Researcher: The target is a ribbon-helix-helix domain-containing protein from Sphingomonadales.

Target sequence: MPPAYRPPVKRSVTIAGHPTSISLEPMFWDALEAEAARQALPVNALVARIDVERMEADDPPNLTSAIRQWLWRSRPGQIAP

Starting minibinder: SPSRRRLSLPFVDDIIRRNGAELQFSFTRPRTGNTLFLYTFTDRDDPDIGYYLYVVRGPDGRYLKALLYRYRRAQ

The two are predicted to dock like this:
Amino acid sequence: MPPAYRPPVKRSVTIAGHPTSISLEPMFWDALEAEAARQALPVNALVARIDVERMEADDPPNLTSAIRQWLWRSRPGQIAP
Amino acid sequence: SPSRRRLSLPFVDDIIRRNGAELQFSFTRPRTGNTLFLYTFTDRDDPDIGYYLYVVRGPDGRYLKALLYRYRRAQ
Repeated sequence: MPPAYRPPVKRSVTIAGHPTSISLEPMFWDALEAEAARQALPVNALVARIDVERMEADDPPNLTSAIRQWLWRSRPGQIAP
Repeated sequence: SPSRRRLSLPFVDDIIRRNGAELQFSFTRPRTGNTLFLYTFTDRDDPDIGYYLYVVRGPDGRYLKALLYRYRRAQ
């Protein structure tokens, strides 16, 4: 069985033509890739959307935190705000 | 986030123009009508320093927020 907890995995994601290093646990990489595929988007396009969406917050979280929060809200059975 | 700062809104147009900021991505949020923009530009004096400029405009086009993020390019 896989471990219950896994360390983050760092990947380079290109945002606006520039490589950006993002560290996420494998479960979040898997969820992000699945959601991008469901929307017929490249992963980097979905990440870019999340990156700019977080800017509306009064105190925007860092990109990694924003991605995890976005994925949590996107789970089946969650009520969108 | 280190190196990120909030900009004074009256100066956003000047910052975009003076730095030759290039619009990379934008979209409008349906629920609020706000449009979110990502601009990039390079430091005038140091080509290894880049900036992301995040801009939020209301549905009437007025600036609501602008954040400038400074980064150093990988070698």

Modeller: All structures and changes in binding here are computed, not measured.

Researcher: What does L38Y do to the binder?

Modeller: Predicted affinity is far lower. Leu38, on the binder's second strand, rests against Val52 in the target's helix. The variant cannot be placed reliably, perhaps because tyrosine is too bulky for that hydrophobic contact.

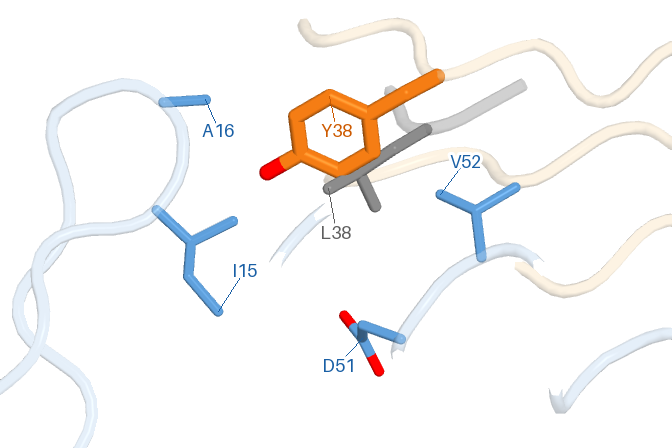
L38Y, with the old side chain gray, the new one orange, and target Ile15, Ala16, Asp51 and Val52 blue. In every panel, a dashed line is a polar contact in that particular model; the text counts only contacts that most of the models share.

Researcher: And R29A, on the first strand?

Modeller: It is predicted to be very harmful. Binder Arg29 forms salt bridges with target Glu53 and Glu56. Alanine cannot make these, but with no dependable model of the complex, the cause is uncertain.

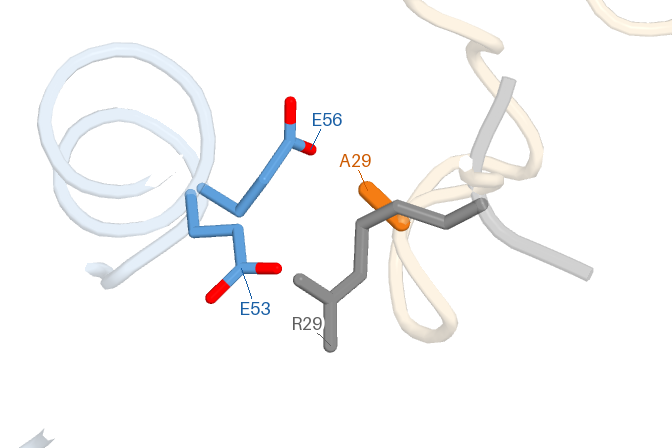
R29A beside target Glu53 and Glu56.

Researcher: What about R4I, R29T and V56R together?

Modeller: That is a far poorer predicted binder. Beforehand, the binder's loop residue Arg4 hydrogen-bonds to the backbone of target Pro60, Arg29 has its salt bridges, and third-strand Val56 grazes target Met55. The new contacts are unclear, and no single edit can be blamed.

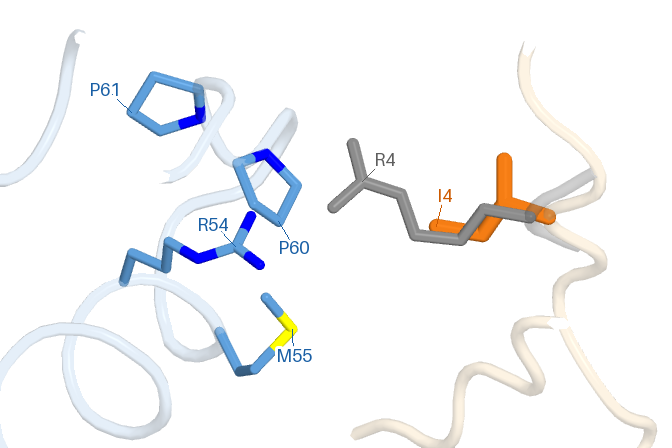
R4I overlaid on the earlier pose, near target Arg54, Met55 and Pro60.

Researcher: How do R4S and L36E fare?

Modeller: Predicted affinity is much lower, with no clear binding position. Leu36, on the binder's second strand, lies against target Val52, Glu53 and Glu56. Those acidic neighbours would probably repel glutamate, though losing binder Arg4 may also matter.

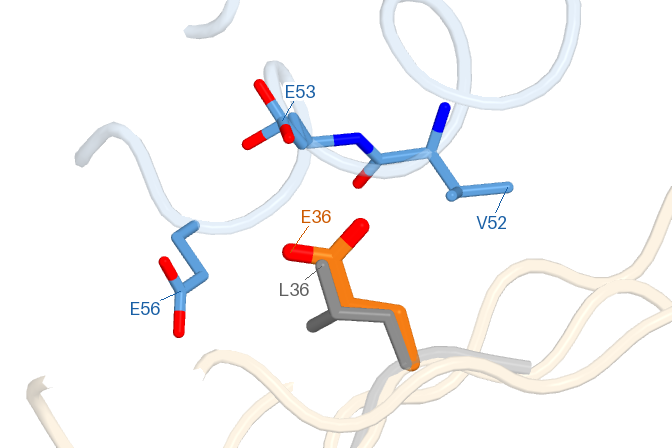
L36E overlaid on the earlier pose, near target Val52, Glu53 and Glu56.

Researcher: And R31F with K65W?

Modeller: The pair is predicted to be very harmful. The binder's loop residue Arg31 only brushes target Pro81, whereas fourth-strand Lys65 hydrogen-bonds to the backbone of target Met55 and Ala57. Tryptophan probably cannot mimic lysine's flexible reach, but no reliable structure confirms this.

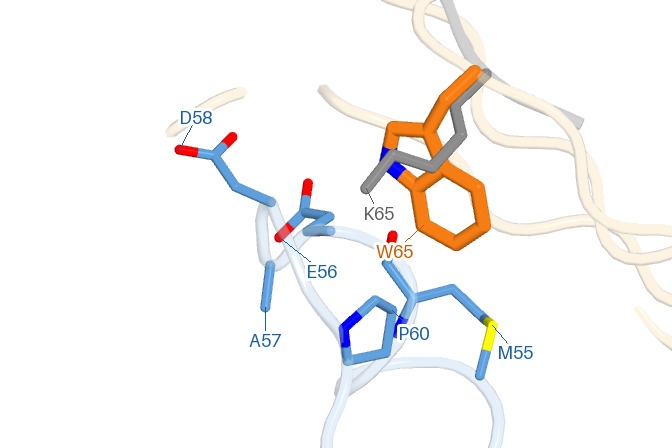
K65W overlaid on the earlier pose, near target Met55, Ala57 and Asp58.

Researcher: What happens with R6E, R29F and L36K?

Modeller: The variant is a much poorer predicted binder, with no settled placement. The binder's loop residue Arg6 hydrogen-bonds to the backbone of target Asp58, a bond glutamate is unlikely to keep. The other edits remove the Arg29 salt bridges and put a charge beside target Val52. Any of these could contribute.

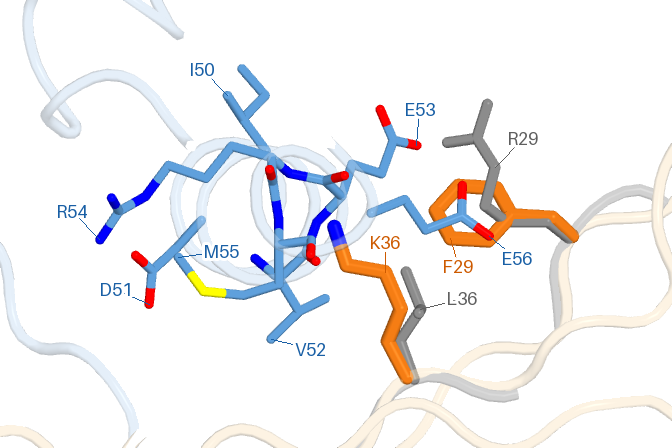
R29F and L36K overlaid on the earlier pose, near target Val52, Glu53 and Glu56.

Researcher: What about Y52L and Y71F, on the third and fourth strands?

Modeller: They are predicted to be harmless, but bring no gain and are not kept. Binder Tyr52 hydrogen-bonds to target Thr20 and the Ile15 backbone, and binder Tyr71 to target His18. Both replacements give up those bonds but lie against His18, while binder Val56 gains contact with target Glu56. Nonpolar contact seems able to compensate here.

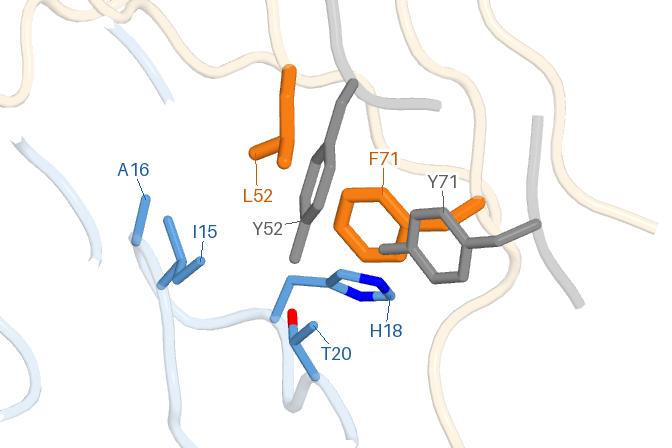
Y52L and Y71F beside target Ile15, His18 and Thr20.

Researcher: And R29S?

Modeller: Predicted affinity is higher, making this the best design so far. Serine loses the salt bridges and only skims target Glu56, so those bridges appear dispensable. Elsewhere, binder Arg4 trades its closeness to target Arg54 for a salt bridge with Asp59, and binder Tyr69 meets target Met55. Binder Phe27 loses target Val52, and binder Tyr52 its bond to target Ile15. These contacts do not explain why serine helps where alanine harms.

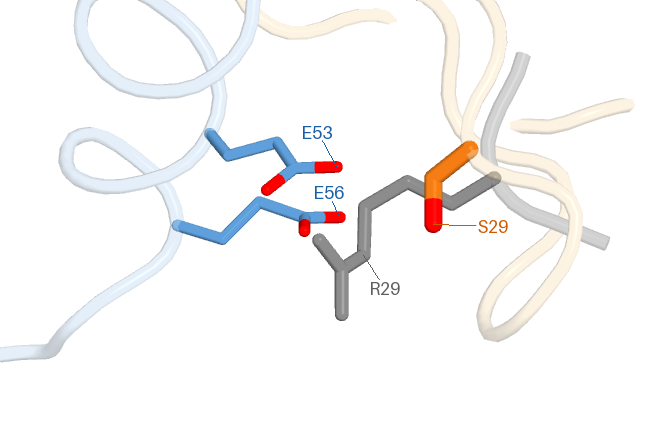
R29S beside target Glu53 and Glu56.

Researcher: With Ser29 carried forward, what do T40L and Y69M do?

Modeller: Predicted affinity is far lower. On the binder's second and fourth strands, Thr40 contacts target His18 and Tyr69 contacts target Met55. The replacements may fit these surfaces poorly, but the modelled complex is too uncertain to tell.

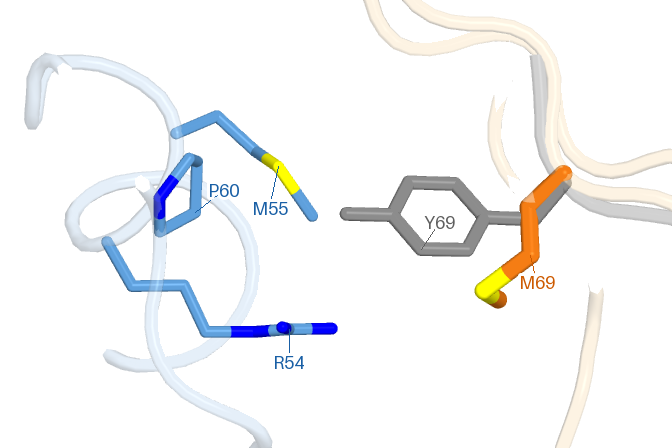
Y69M overlaid on the earlier pose, near target Arg54, Met55 and Pro60.

Researcher: And L36K alone?

Modeller: It is predicted to be very harmful. Binder Leu36 sits against target Val52 and Glu56, and lysine yields no convincing arrangement despite the acidic residues nearby. Variants with either charge here fare badly, suggesting that hydrophobic contact is what matters.

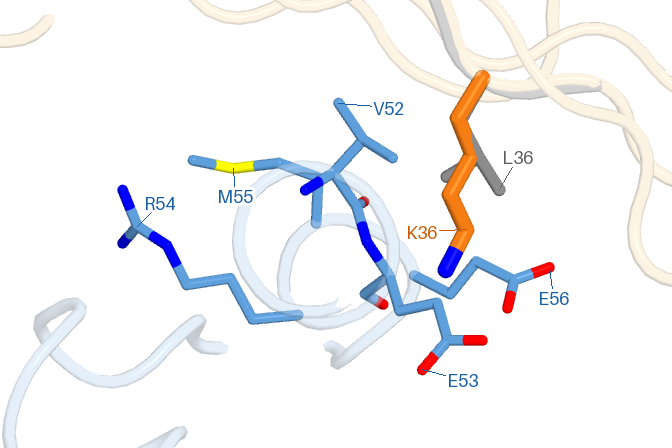
L36K overlaid on the earlier pose, near target Val52, Glu53 and Glu56.

Researcher: How about L67Y with Y71F?

Modeller: This is a better predicted binder, and both edits are kept. On the binder's fourth strand, Leu67 hardly reaches target Met55 and Pro60, while the larger Tyr67 lies against both. Binder Phe71 meets target His18, where Tyr71 now has no steady contact. Binder Tyr52 regains its backbone bond, although the Arg4 salt bridge and Tyr69 contact disappear. Broader aromatic contact may explain the gain, but neither edit is isolated.

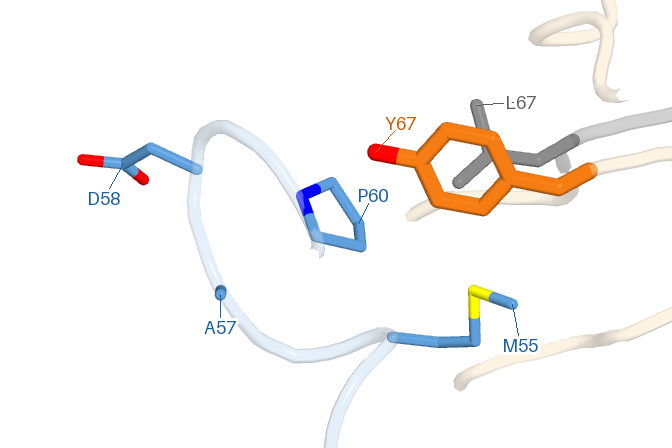
L67Y beside target Met55 and Pro60.

Researcher: What do T40V and F71H do?

Modeller: Predicted affinity is about the same, so the best design so far stands. Binder Thr40 only grazes target Ala16, whereas Val40 reaches target His18. Binder His71 loses the contact Phe71 has with that histidine, so the changes may offset each other. The binder's Arg4 salt bridge and Tyr69 contact also return, while Tyr52 loses its backbone bond.

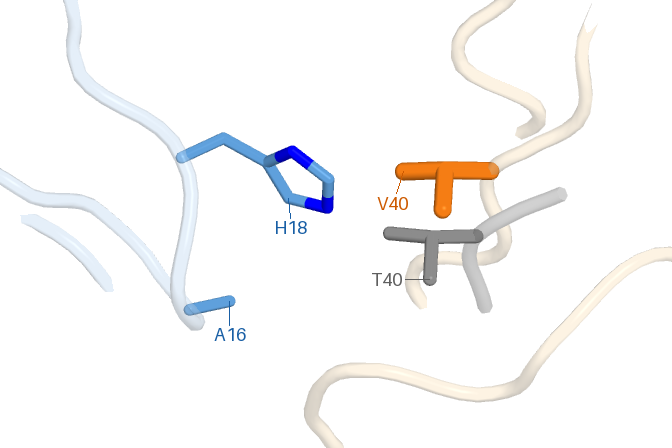
T40V beside target Ala16 and His18.

Researcher: And L7I, Y52L and Y54W?

Modeller: Together they are predicted to be very harmful, leaving the binding position unresolved. The binder's loop residue Leu7 has no steady target contact, and Y52L is tolerated in an earlier pair. Suspicion therefore falls on replacing third-strand Tyr54, which hydrogen-bonds to target Asp51 and nestles against Val52 and Met55. Tryptophan is larger and lacks the hydroxyl.

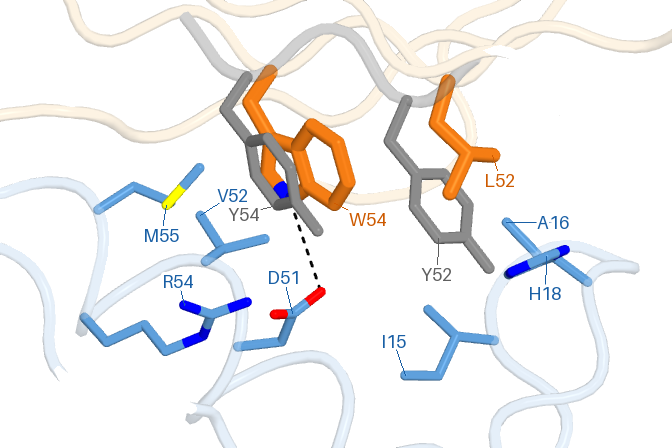
Y54W and Y52L beside target Ile15, His18, Asp51 and Met55.

Researcher: What about R4L, F25V and A74P?

Modeller: Predicted affinity is higher, and all three join the best design so far. Binder Leu4 keeps arginine's contact with target Met55, loses those with Pro60, and removes a positive charge near target Arg54. On the binder's first strand, Phe25 covers target Ala48, Arg49 and Val52, while valine retains only Val52. In a binder loop, Ala74 brushes target His18, whereas Pro74 rests against target Pro19. Less repulsion and the proline contact may help, but the credit cannot be divided.

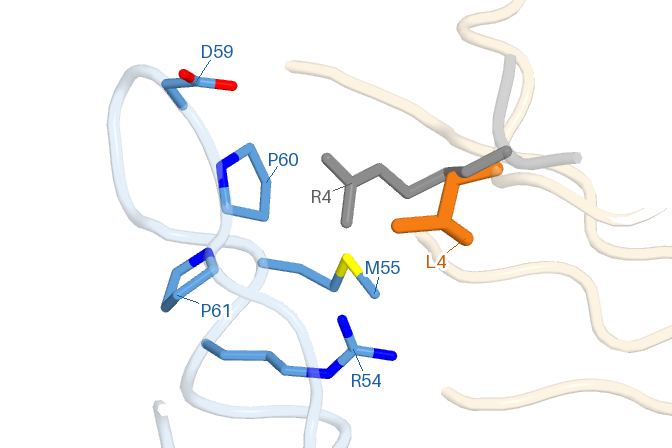
R4L beside target Arg54, Met55 and Pro60.

Researcher: How do K65Y and F71Y fare?

Modeller: They make a far poorer predicted binder, with no trustworthy placement. The edits replace binder Lys65, which bonds to the target backbone, and add a hydroxyl to the ring against target His18. Earlier designs tolerate Tyr71, so losing lysine is the likelier cause.

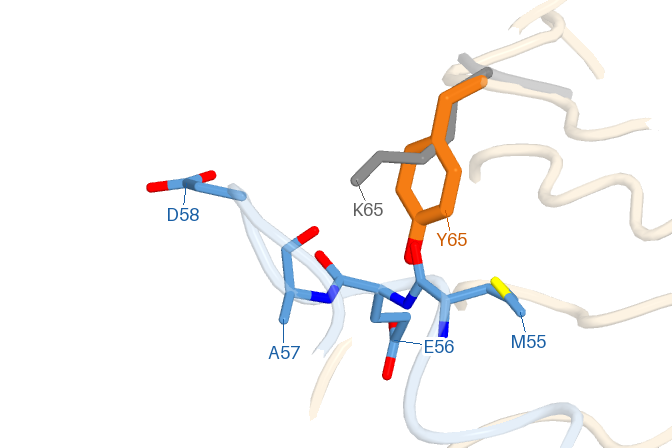
K65Y overlaid on the earlier pose, near target Met55 and Ala57.

Researcher: And Y54L with Y67S?

Modeller: Predicted affinity is much lower. The binder loses the hydroxyl that bonds to target Asp51, along with both rings lying against target Met55. Smaller side chains probably leave that patch poorly covered, though their contacts cannot be assigned.

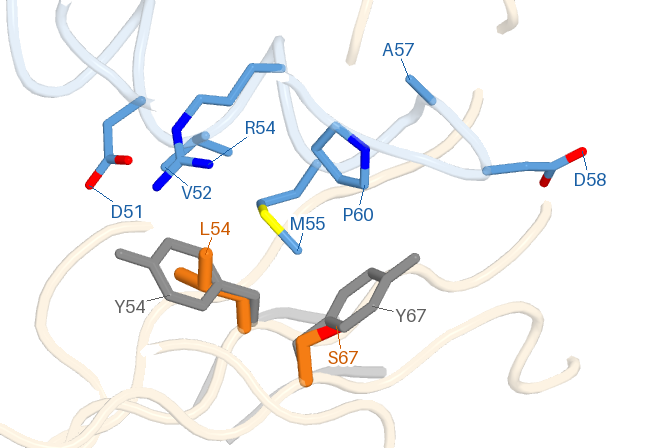
Y54L and Y67S beside target Asp51, Met55 and Pro60.

Researcher: What does L9P do?

Modeller: It is predicted to be harmless, though it is not kept. Neither leucine nor proline at this position in the binder's first helix makes steady target contact, which may explain the indifference despite proline's tendency to disrupt helices.

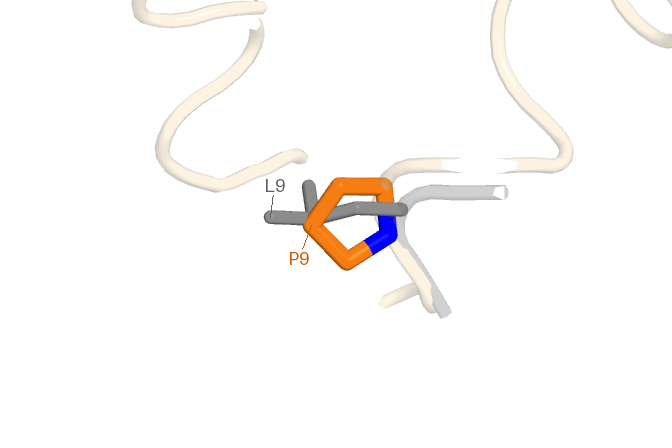
L9P, with no target residue close enough to be drawn.

Researcher: Which design is best overall?

Modeller: The one carrying R4L, F25V, R29S, L67Y, Y71F and A74P. It is a far better predicted binder than the start, with a confidently modelled interface.

Final sequence: SPSLRRLSLPFVDDIIRRNGAELQVSFTSPRTGNTLFLYTFTDRDDPDIGYYLYVVRGPDGRYLKAYLYRFRRPQ

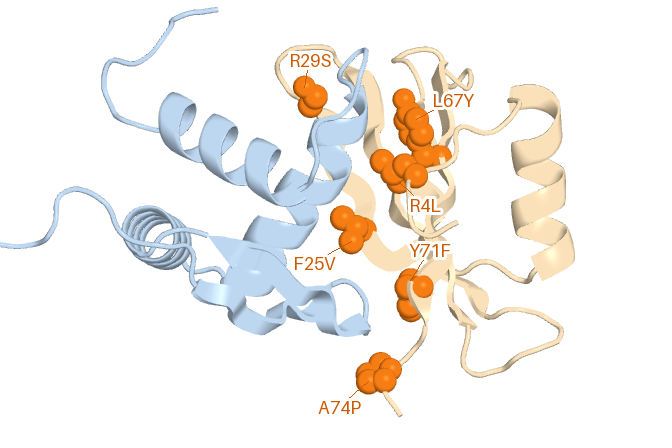
The final complex, with the target pale blue, the binder pale orange and side chains that differ from the start as orange spheres.

Researcher: What does this target want from a binder?

Modeller: The predictions favor hydrophobic cover over the target's helix. Binder Val25, Leu36 and Tyr54 meet target Val52, binder Leu4, Tyr54, Val56 and Tyr67 surround target Met55, and binder Phe27 lies along target Arg49 and Glu53. At the target's strand, binder Tyr52 and Phe71 contact His18 and binder Pro74 contacts Pro19, with some room for substitution around the histidine.

The favored design also has well-placed hydrogen bonds: binder Tyr54 to target Asp51, binder Thr32 and Asn34 to target Glu56, and binder Lys65 to the backbone of target Met55 and Ala57. At binder position 29, serine is preferred to arginine.

In the binder, the predictions argue against alanine at 29, tyrosine at 38 and a charge at 36. They also discourage replacing Tyr54 or putting an aromatic ring at 65, although that evidence comes only from combined edits.